Nanobody design against a tubby C-terminal domain-like protein

The target was a tubby C-terminal domain-like protein from Bacillaceae.

Target sequence: MEDFDYYYEMLVNVNSKTEQVVFNDRLEKMYTLKRFNDNIIDKILAYREPKSCVNILLRDEVGNSQVTVTESWSFKRKFKIKSQAAAKPISAKANPQRFEVRLGRETYSIVKSDDSIRIVYKDNQKVLESRIKRKGLSLNHYIKIYNQEIDTKLAIACLHTFIIAY

Starting nanobody, numbered sequentially along the chain: QVQLQESGGGLVQAGGSLRLSCAASGTIFDFILMGWYRQAPGKERELVAGIRSSGSPVYADSVKGRFTISRDNAKNTVYLQMNSLKPEDTAVYYCAVVVRSGGQSNPPPAYWGQGTQVTVSS

Predicted structure:
């Protein structure tokens, strides 16, 4: 049985453009997450390979864009992140085991522990744990925060991107 | 199929206490949160207190320190102890079990009781 500070459901179909609602521990709407295609080439590639060309938009409860993650065309998987909390774009890179984000002096590392568990580190300290449980065509995502000095919007957007990509 | 029956509501003076009970018939498993919502006339239904499937409680800010939620798993029953009641706590109180959707519901669906009136007089 899972404890959480945030909860949302996503479809097993990772190419879905359905908007997902992120709830807090009282089941109040906090954010929305949506996958989008940045251009027609990305749309075609994502249709053929649903885990490729991953672009994610996180909005707040009133619909204002807060974090945008776009995948760059590169030999290794790389992402550009625009955040309302940051003056400059943020870069990230990923492989099947890690999603790494550099934010000035800070680093976030999302480490896949197993198929259902990802751990977020801020400067090598555990700050968040993500757990996924499948129910039919839905993935139930439970997020527990261990350090309150986390950029929650950035962490959730990057977690969602990583889950879709891998 | 789950059916929920509330009891324990009534009329009480400000500063008083009430204890609500919610008995569930049927099997409850695979839930996100179970607990209590309330609805005052002309207002939207709001979460008052809930127990997550982990057993940890959650409270609305307006009731923290005054209300305590508990669960008796053996009896399939959830309790809400309401202390230091205020006139603004006057509402119909609904027991609810919020369940995981099958992948297409935003927000998650819930089973609801029929409600019990709580009236707090000054």

All structures and binding outcomes here came from computational predictions, and none was measured.

Round 1. Editing the binder's arginine 52 to isoleucine, in CDR2, made predicted binding much weaker than for the starting design, the initial baseline. Arg52 had formed salt bridges with target Asp3 and Asp25, and had both packed against Phe4 and hydrogen-bonded to its backbone. The variant could not be placed confidently on the target, probably because a short hydrocarbon side chain offered this acidic patch neither charge nor hydrogen bonds.

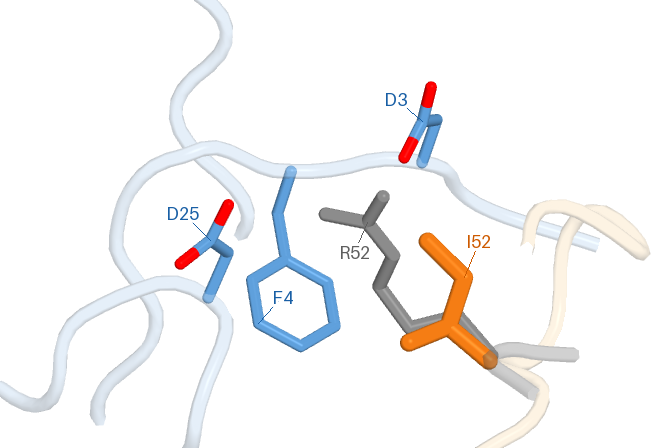
Arginine 52 to isoleucine, overlaid on the baseline pose, with the old side chain in gray, the new one in orange, and target Asp3, Phe4 and Asp25 in blue. Only one of the repeated predictions is pictured each time, with dashes for its possible hydrogen bonds; only those that persist from model to model count as bonds in the text.

Round 2. With arginine 100 to methionine, in CDR3, predicted affinity decreased sharply. Arg100 had hydrogen-bonded to target Tyr142, rested against Lys135 and Asn140, and made a backbone hydrogen bond to Lys135. Methionine is similarly flexible but lacks arginine's polar tip. No reliable pose emerged to show whether that difference or a change in loop shape was responsible.

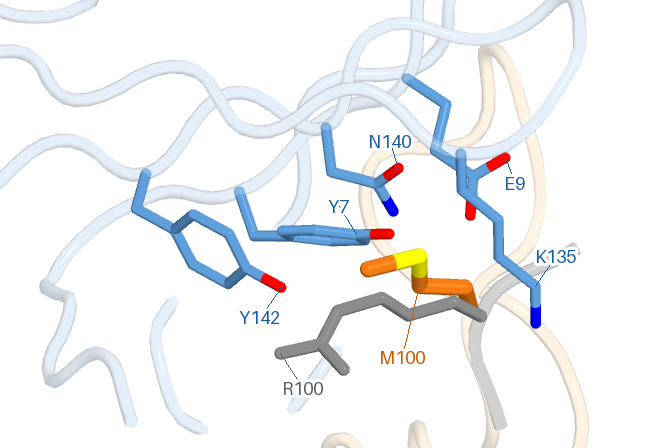
Arginine 100 to methionine, overlaid on the baseline pose near target Lys135, Asn140 and Tyr142.

Round 3. Proline 108 to leucine, in CDR3, improved the modelled interface and was carried into the baseline. Pro108 had packed against target Phe23, while leucine also reached Leu27, plausibly covering this hydrophobic surface more fully. The binder's Gly102 and Gly103 gained backbone hydrogen bonds to target Glu9, so loop rearrangement may have helped too. Meanwhile, binder Arg100 lost its backbone hydrogen bond to target Lys135, and their positive charges now lay close together.

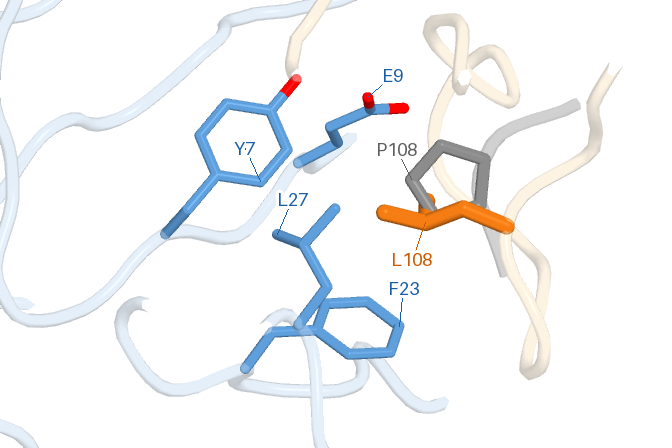
Proline 108 to leucine, with target Tyr7, Glu9, Phe23 and Leu27.

Round 4. Predicted binding was far weaker after the CDR2 edit of serine 53 to phenylalanine. Ser53 had only grazed target Met1 and Glu2, so there was little direct contact to lose. The variant had no dependable pose, and the contacts did not explain why. An aromatic ring may have been too bulky next to binder Arg52.

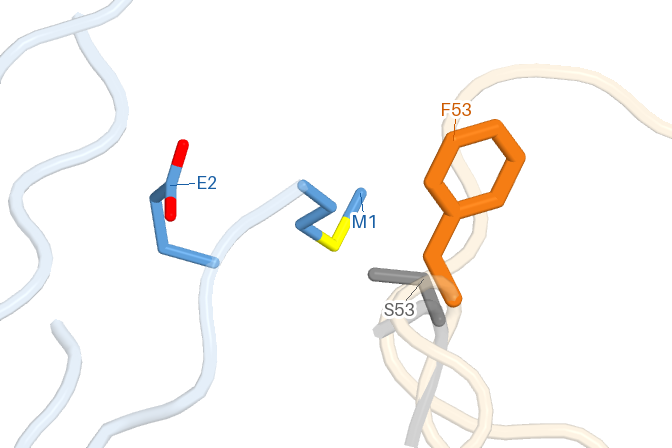
Serine 53 to phenylalanine, beside target Met1 and Glu2.

Round 5. The modelled interface deteriorated markedly with valine 58 to tyrosine, also in CDR2. Val58 had packed against target Asp25 and Arg26, whereas tyrosine retained only Arg26. Binder Ser54 picked up contact with target Glu2, and Arg100 was no longer close to target Lys135, but Arg52 lost its hydrogen bond to the target's Phe4 backbone. The larger ring probably disturbed the seating of CDR2.

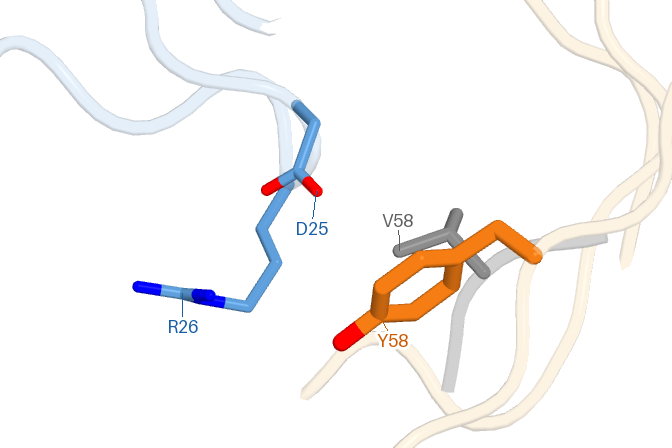
Valine 58 to tyrosine, with target Asp25 and Arg26.

Round 6. Serine 101 to isoleucine, in CDR3, caused a large decrease in predicted affinity. Ser101 had hydrogen-bonded to target Glu9, in a strand, through both its backbone and its hydroxyl. The variant's placement was uncertain. Isoleucine removed the hydroxyl and added branched, nonpolar bulk, a likely mismatch beside a carboxylate.

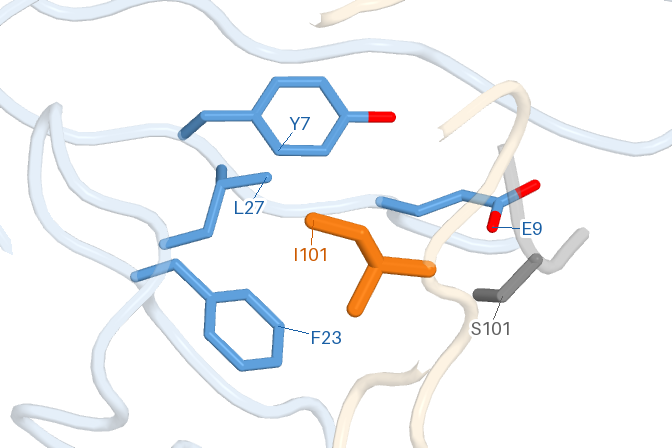
Serine 101 to isoleucine, with target Tyr7, Glu9, Phe23 and Leu27.

Round 7. In CDR1, aspartate 30 to isoleucine left predicted binding much weaker. Asp30 had formed a salt bridge with target Lys135 in the baseline, and the variant yielded no trustworthy pose. A branched hydrophobic residue may have suited these polar surroundings poorly, although the edit could not separate that effect from the loss of charge.

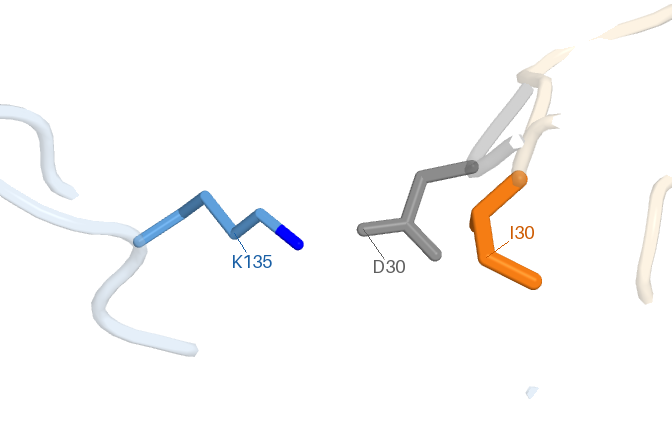
Aspartate 30 to isoleucine, overlaid on the baseline pose beside target Lys135.

Round 8. Predicted affinity increased with isoleucine 32 to leucine, in CDR1, and this edit joined Leu108 in the baseline. Ile32 had packed against target Phe4, Tyr7 and Leu27, while leucine kept Tyr7 and Leu27. With no new contact, the reason for the gain was unclear. Moving the side chain's branch farther from the backbone may have allowed an easier fit while preserving its hydrophobic character.

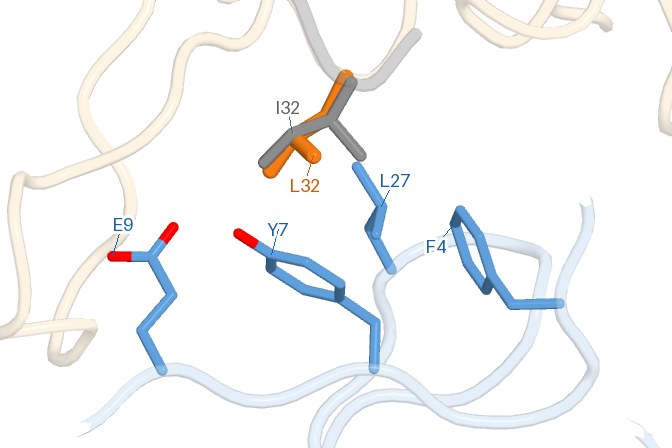
Isoleucine 32 to leucine, with target Phe4, Tyr7, Glu9 and Leu27.

Round 9. Arginine 100 to leucine weakened predicted binding. The CDR3 arginine's hydrogen bond to target Tyr142 gave way to leucine packing against Tyr7, and binder Ser105 lost contact with target Glu9. As with methionine, an ordinary hydrophobic side chain brought no benefit here, and the new packing apparently did not offset the changes along the loop.

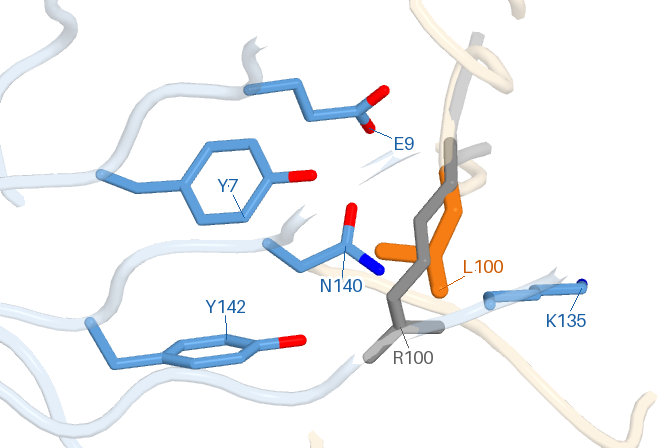
Arginine 100 to leucine, with target Tyr7, Glu9, Lys135, Asn140 and Tyr142.

Round 10. Changing glycine 103 to isoleucine, in CDR3, decreased predicted affinity. The glycine backbone had hydrogen-bonded to target Glu9, which isoleucine only brushed. Binder Gln104 gained contact with target Gln20, but Ser105 lost its packing against Glu9 and its hydrogen bond to the target's Val21 backbone. Glycine can adopt backbone angles that other residues resist, and the loop may have relied on this freedom.

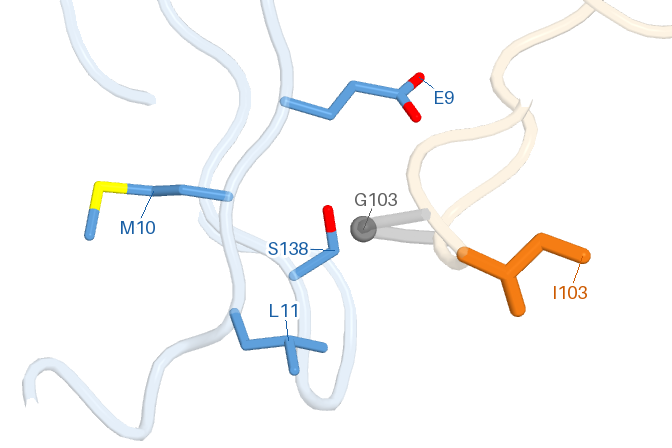
Glycine 103 to isoleucine, with target Glu9, Met10, Leu11 and Ser138.

Round 11. The edit of arginine 52 to serine made predicted binding far weaker. In this baseline, the CDR2 arginine had a salt bridge to target Asp3, along with its packing and hydrogen bond at Phe4. Like the isoleucine variant, the serine variant found no convincing pose. Polarity alone therefore seemed insufficient, and the site probably needed arginine's reach and positive charge.

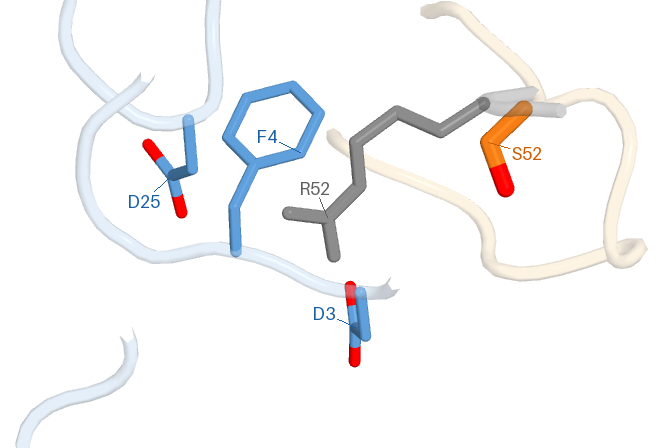
Arginine 52 to serine, overlaid on the baseline pose near target Asp3, Phe4 and Asp25.

Round 12. After arginine 100 to proline, the modelled interface improved, and the baseline now carried Leu32, Pro100 and Leu108. The hydrogen bond to target Tyr142 disappeared, and proline made only glancing contact with Tyr7, Glu9 and Asn140. Direct contacts did not account for the gain. Since methionine and leucine had also removed the charge, a likelier explanation was that proline's ring restrained CDR3 in a suitable shape.

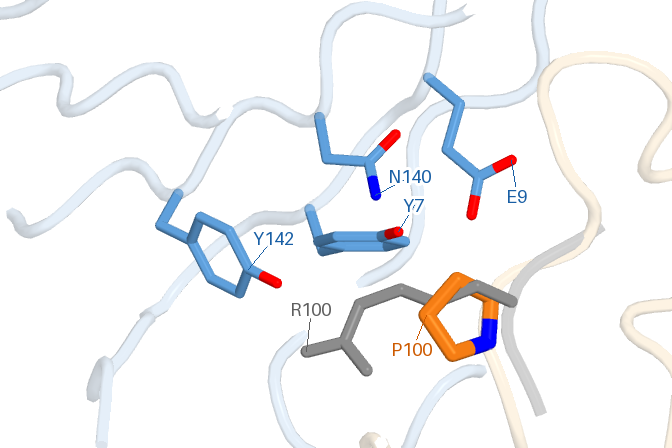
Arginine 100 to proline, with target Tyr7, Glu9, Asn140 and Tyr142.

Round 13. Aspartate 30 to asparagine left predicted affinity essentially unchanged and was not carried forward. The salt bridge from CDR1 to target Lys135 dwindled to a faint contact, so that charge pair appeared dispensable. Taken with the isoleucine result, this suggested that a compact, polar side chain mattered more than a negative charge.

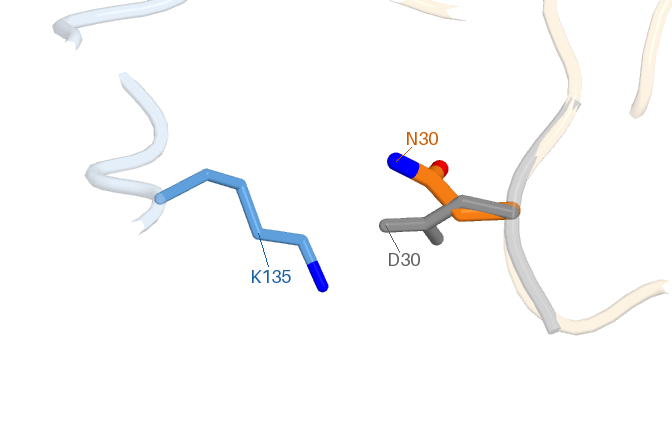
Aspartate 30 to asparagine, beside target Lys135.

Round 14. Predicted affinity decreased steeply with valine 98 to threonine, in CDR3. Both residues packed against target Leu27, but in the variant binder Leu108 lost its contacts with target Phe23 and Leu27. Binder Asn106 shifted from target Val21 to Phe23, where binder Pro107 joined it. Threonine is nearly valine's shape, so its hydroxyl was the likely problem, unsettling the hydrophobic cluster around target Leu27.

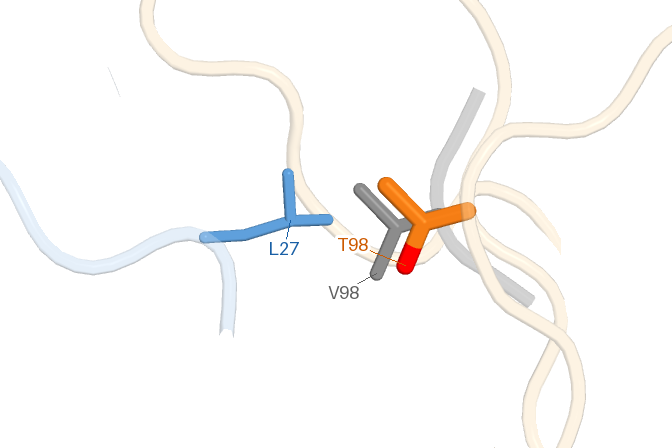
Valine 98 to threonine, beside target Leu27.

Round 15. With glycine 103 to arginine, the modelled interface deteriorated. The backbone hydrogen bond to target Glu9 was lost, and arginine merely skimmed Glu9, Leu11 and Ser138, forming no salt bridge. Binder Ser53 and Gln104 gained contacts with target Met1 and Gln20, respectively, while binder Leu108 lost target Leu27. Both a charged and a hydrophobic replacement had now removed the same hydrogen bond, pointing to a preference for glycine's backbone geometry.

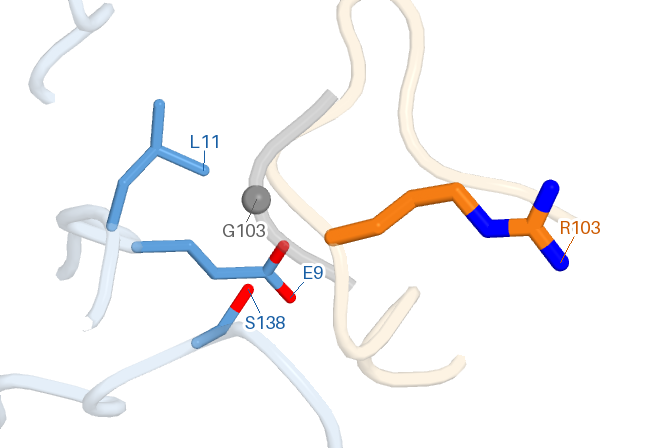
Glycine 103 to arginine, with target Glu9, Leu11 and Ser138.

Round 16. Proline 100 to tryptophan greatly weakened predicted binding. Pro100 had sat lightly against target Tyr7, Glu9 and Asn140, and the variant could not be positioned with confidence. Tryptophan both released the backbone restraint and added a large ring system, either of which could have disrupted CDR3.

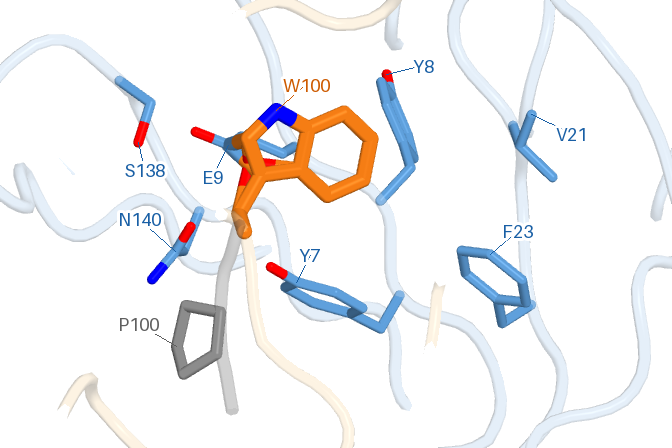
Proline 100 to tryptophan, with target Tyr7, Glu9, Phe23 and Asn140 among the surrounding residues.

Round 17. Leucine 108 to serine produced a large decrease in predicted affinity. Leu108 had covered target Phe23 and Leu27, whereas serine made no lasting contact. Binder Asn106 and Pro107 moved onto Phe23, with Pro107 also reaching target Tyr7, and binder Arg52 lost its salt bridge to target Asp25. The order of leucine over proline over serine was consistent with a site that rewarded nonpolar coverage.

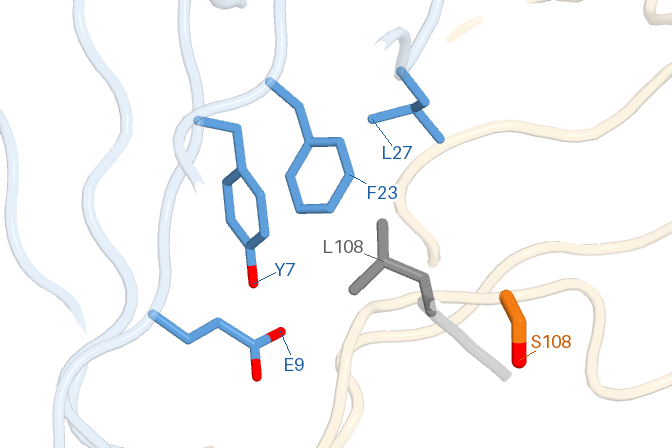
Leucine 108 to serine, with target Tyr7, Glu9, Phe23 and Leu27.

The best design was the baseline from round 12, combining isoleucine 32 to leucine, arginine 100 to proline and proline 108 to leucine. Its interface was modelled with confidence, and its predicted binding was much stronger than that of the starting nanobody.

Final sequence: QVQLQESGGGLVQAGGSLRLSCAASGTIFDFLLMGWYRQAPGKERELVAGIRSSGSPVYADSVKGRFTISRDNAKNTVYLQMNSLKPEDTAVYYCAVVVPSGGQSNPLPAYWGQGTQVTVSS

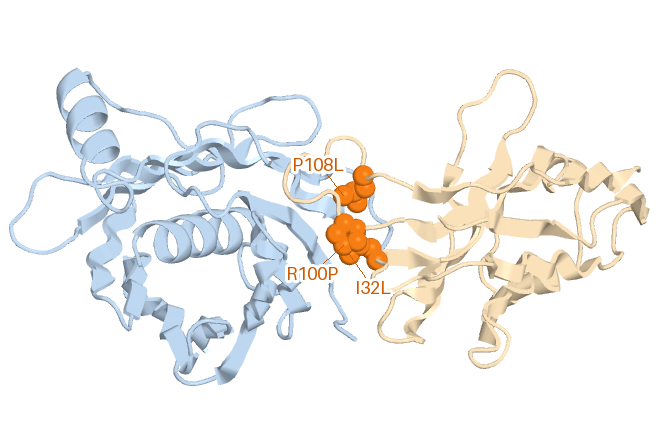
The final complex, with the target in pale blue, the binder in pale orange and the side chains that differ from the start as orange spheres.

Against this target, the predictions favored a long, positive side chain at binder position 52, where arginine paired with target Asp3 and Asp25 and bonded to the Phe4 backbone. They also favored aliphatic residues over the target's hydrophobic surface: Leu32 on Tyr7, Val98 on Leu27, and Leu108 on Phe23 and Leu27. Binder Leu33 contributed to that packing but was never varied.

At target Glu9, the preferred arrangement was a run of small binder residues, with Ser101, Gly102 and Gly103 supplying backbone hydrogen bonds and Ser101 adding its hydroxyl. Proline was favored just before them, probably for loop shape. Binder position 30, facing target Lys135, accepted either aspartate or asparagine.

The binder edits to avoid, on these predictions, were short, uncharged residues at 52, polar ones at 98 or 108, aromatic bulk at 53, 58 or 100, methionine or leucine at 100, branched hydrophobic residues at 30 or 101, and large side chains in place of Gly103.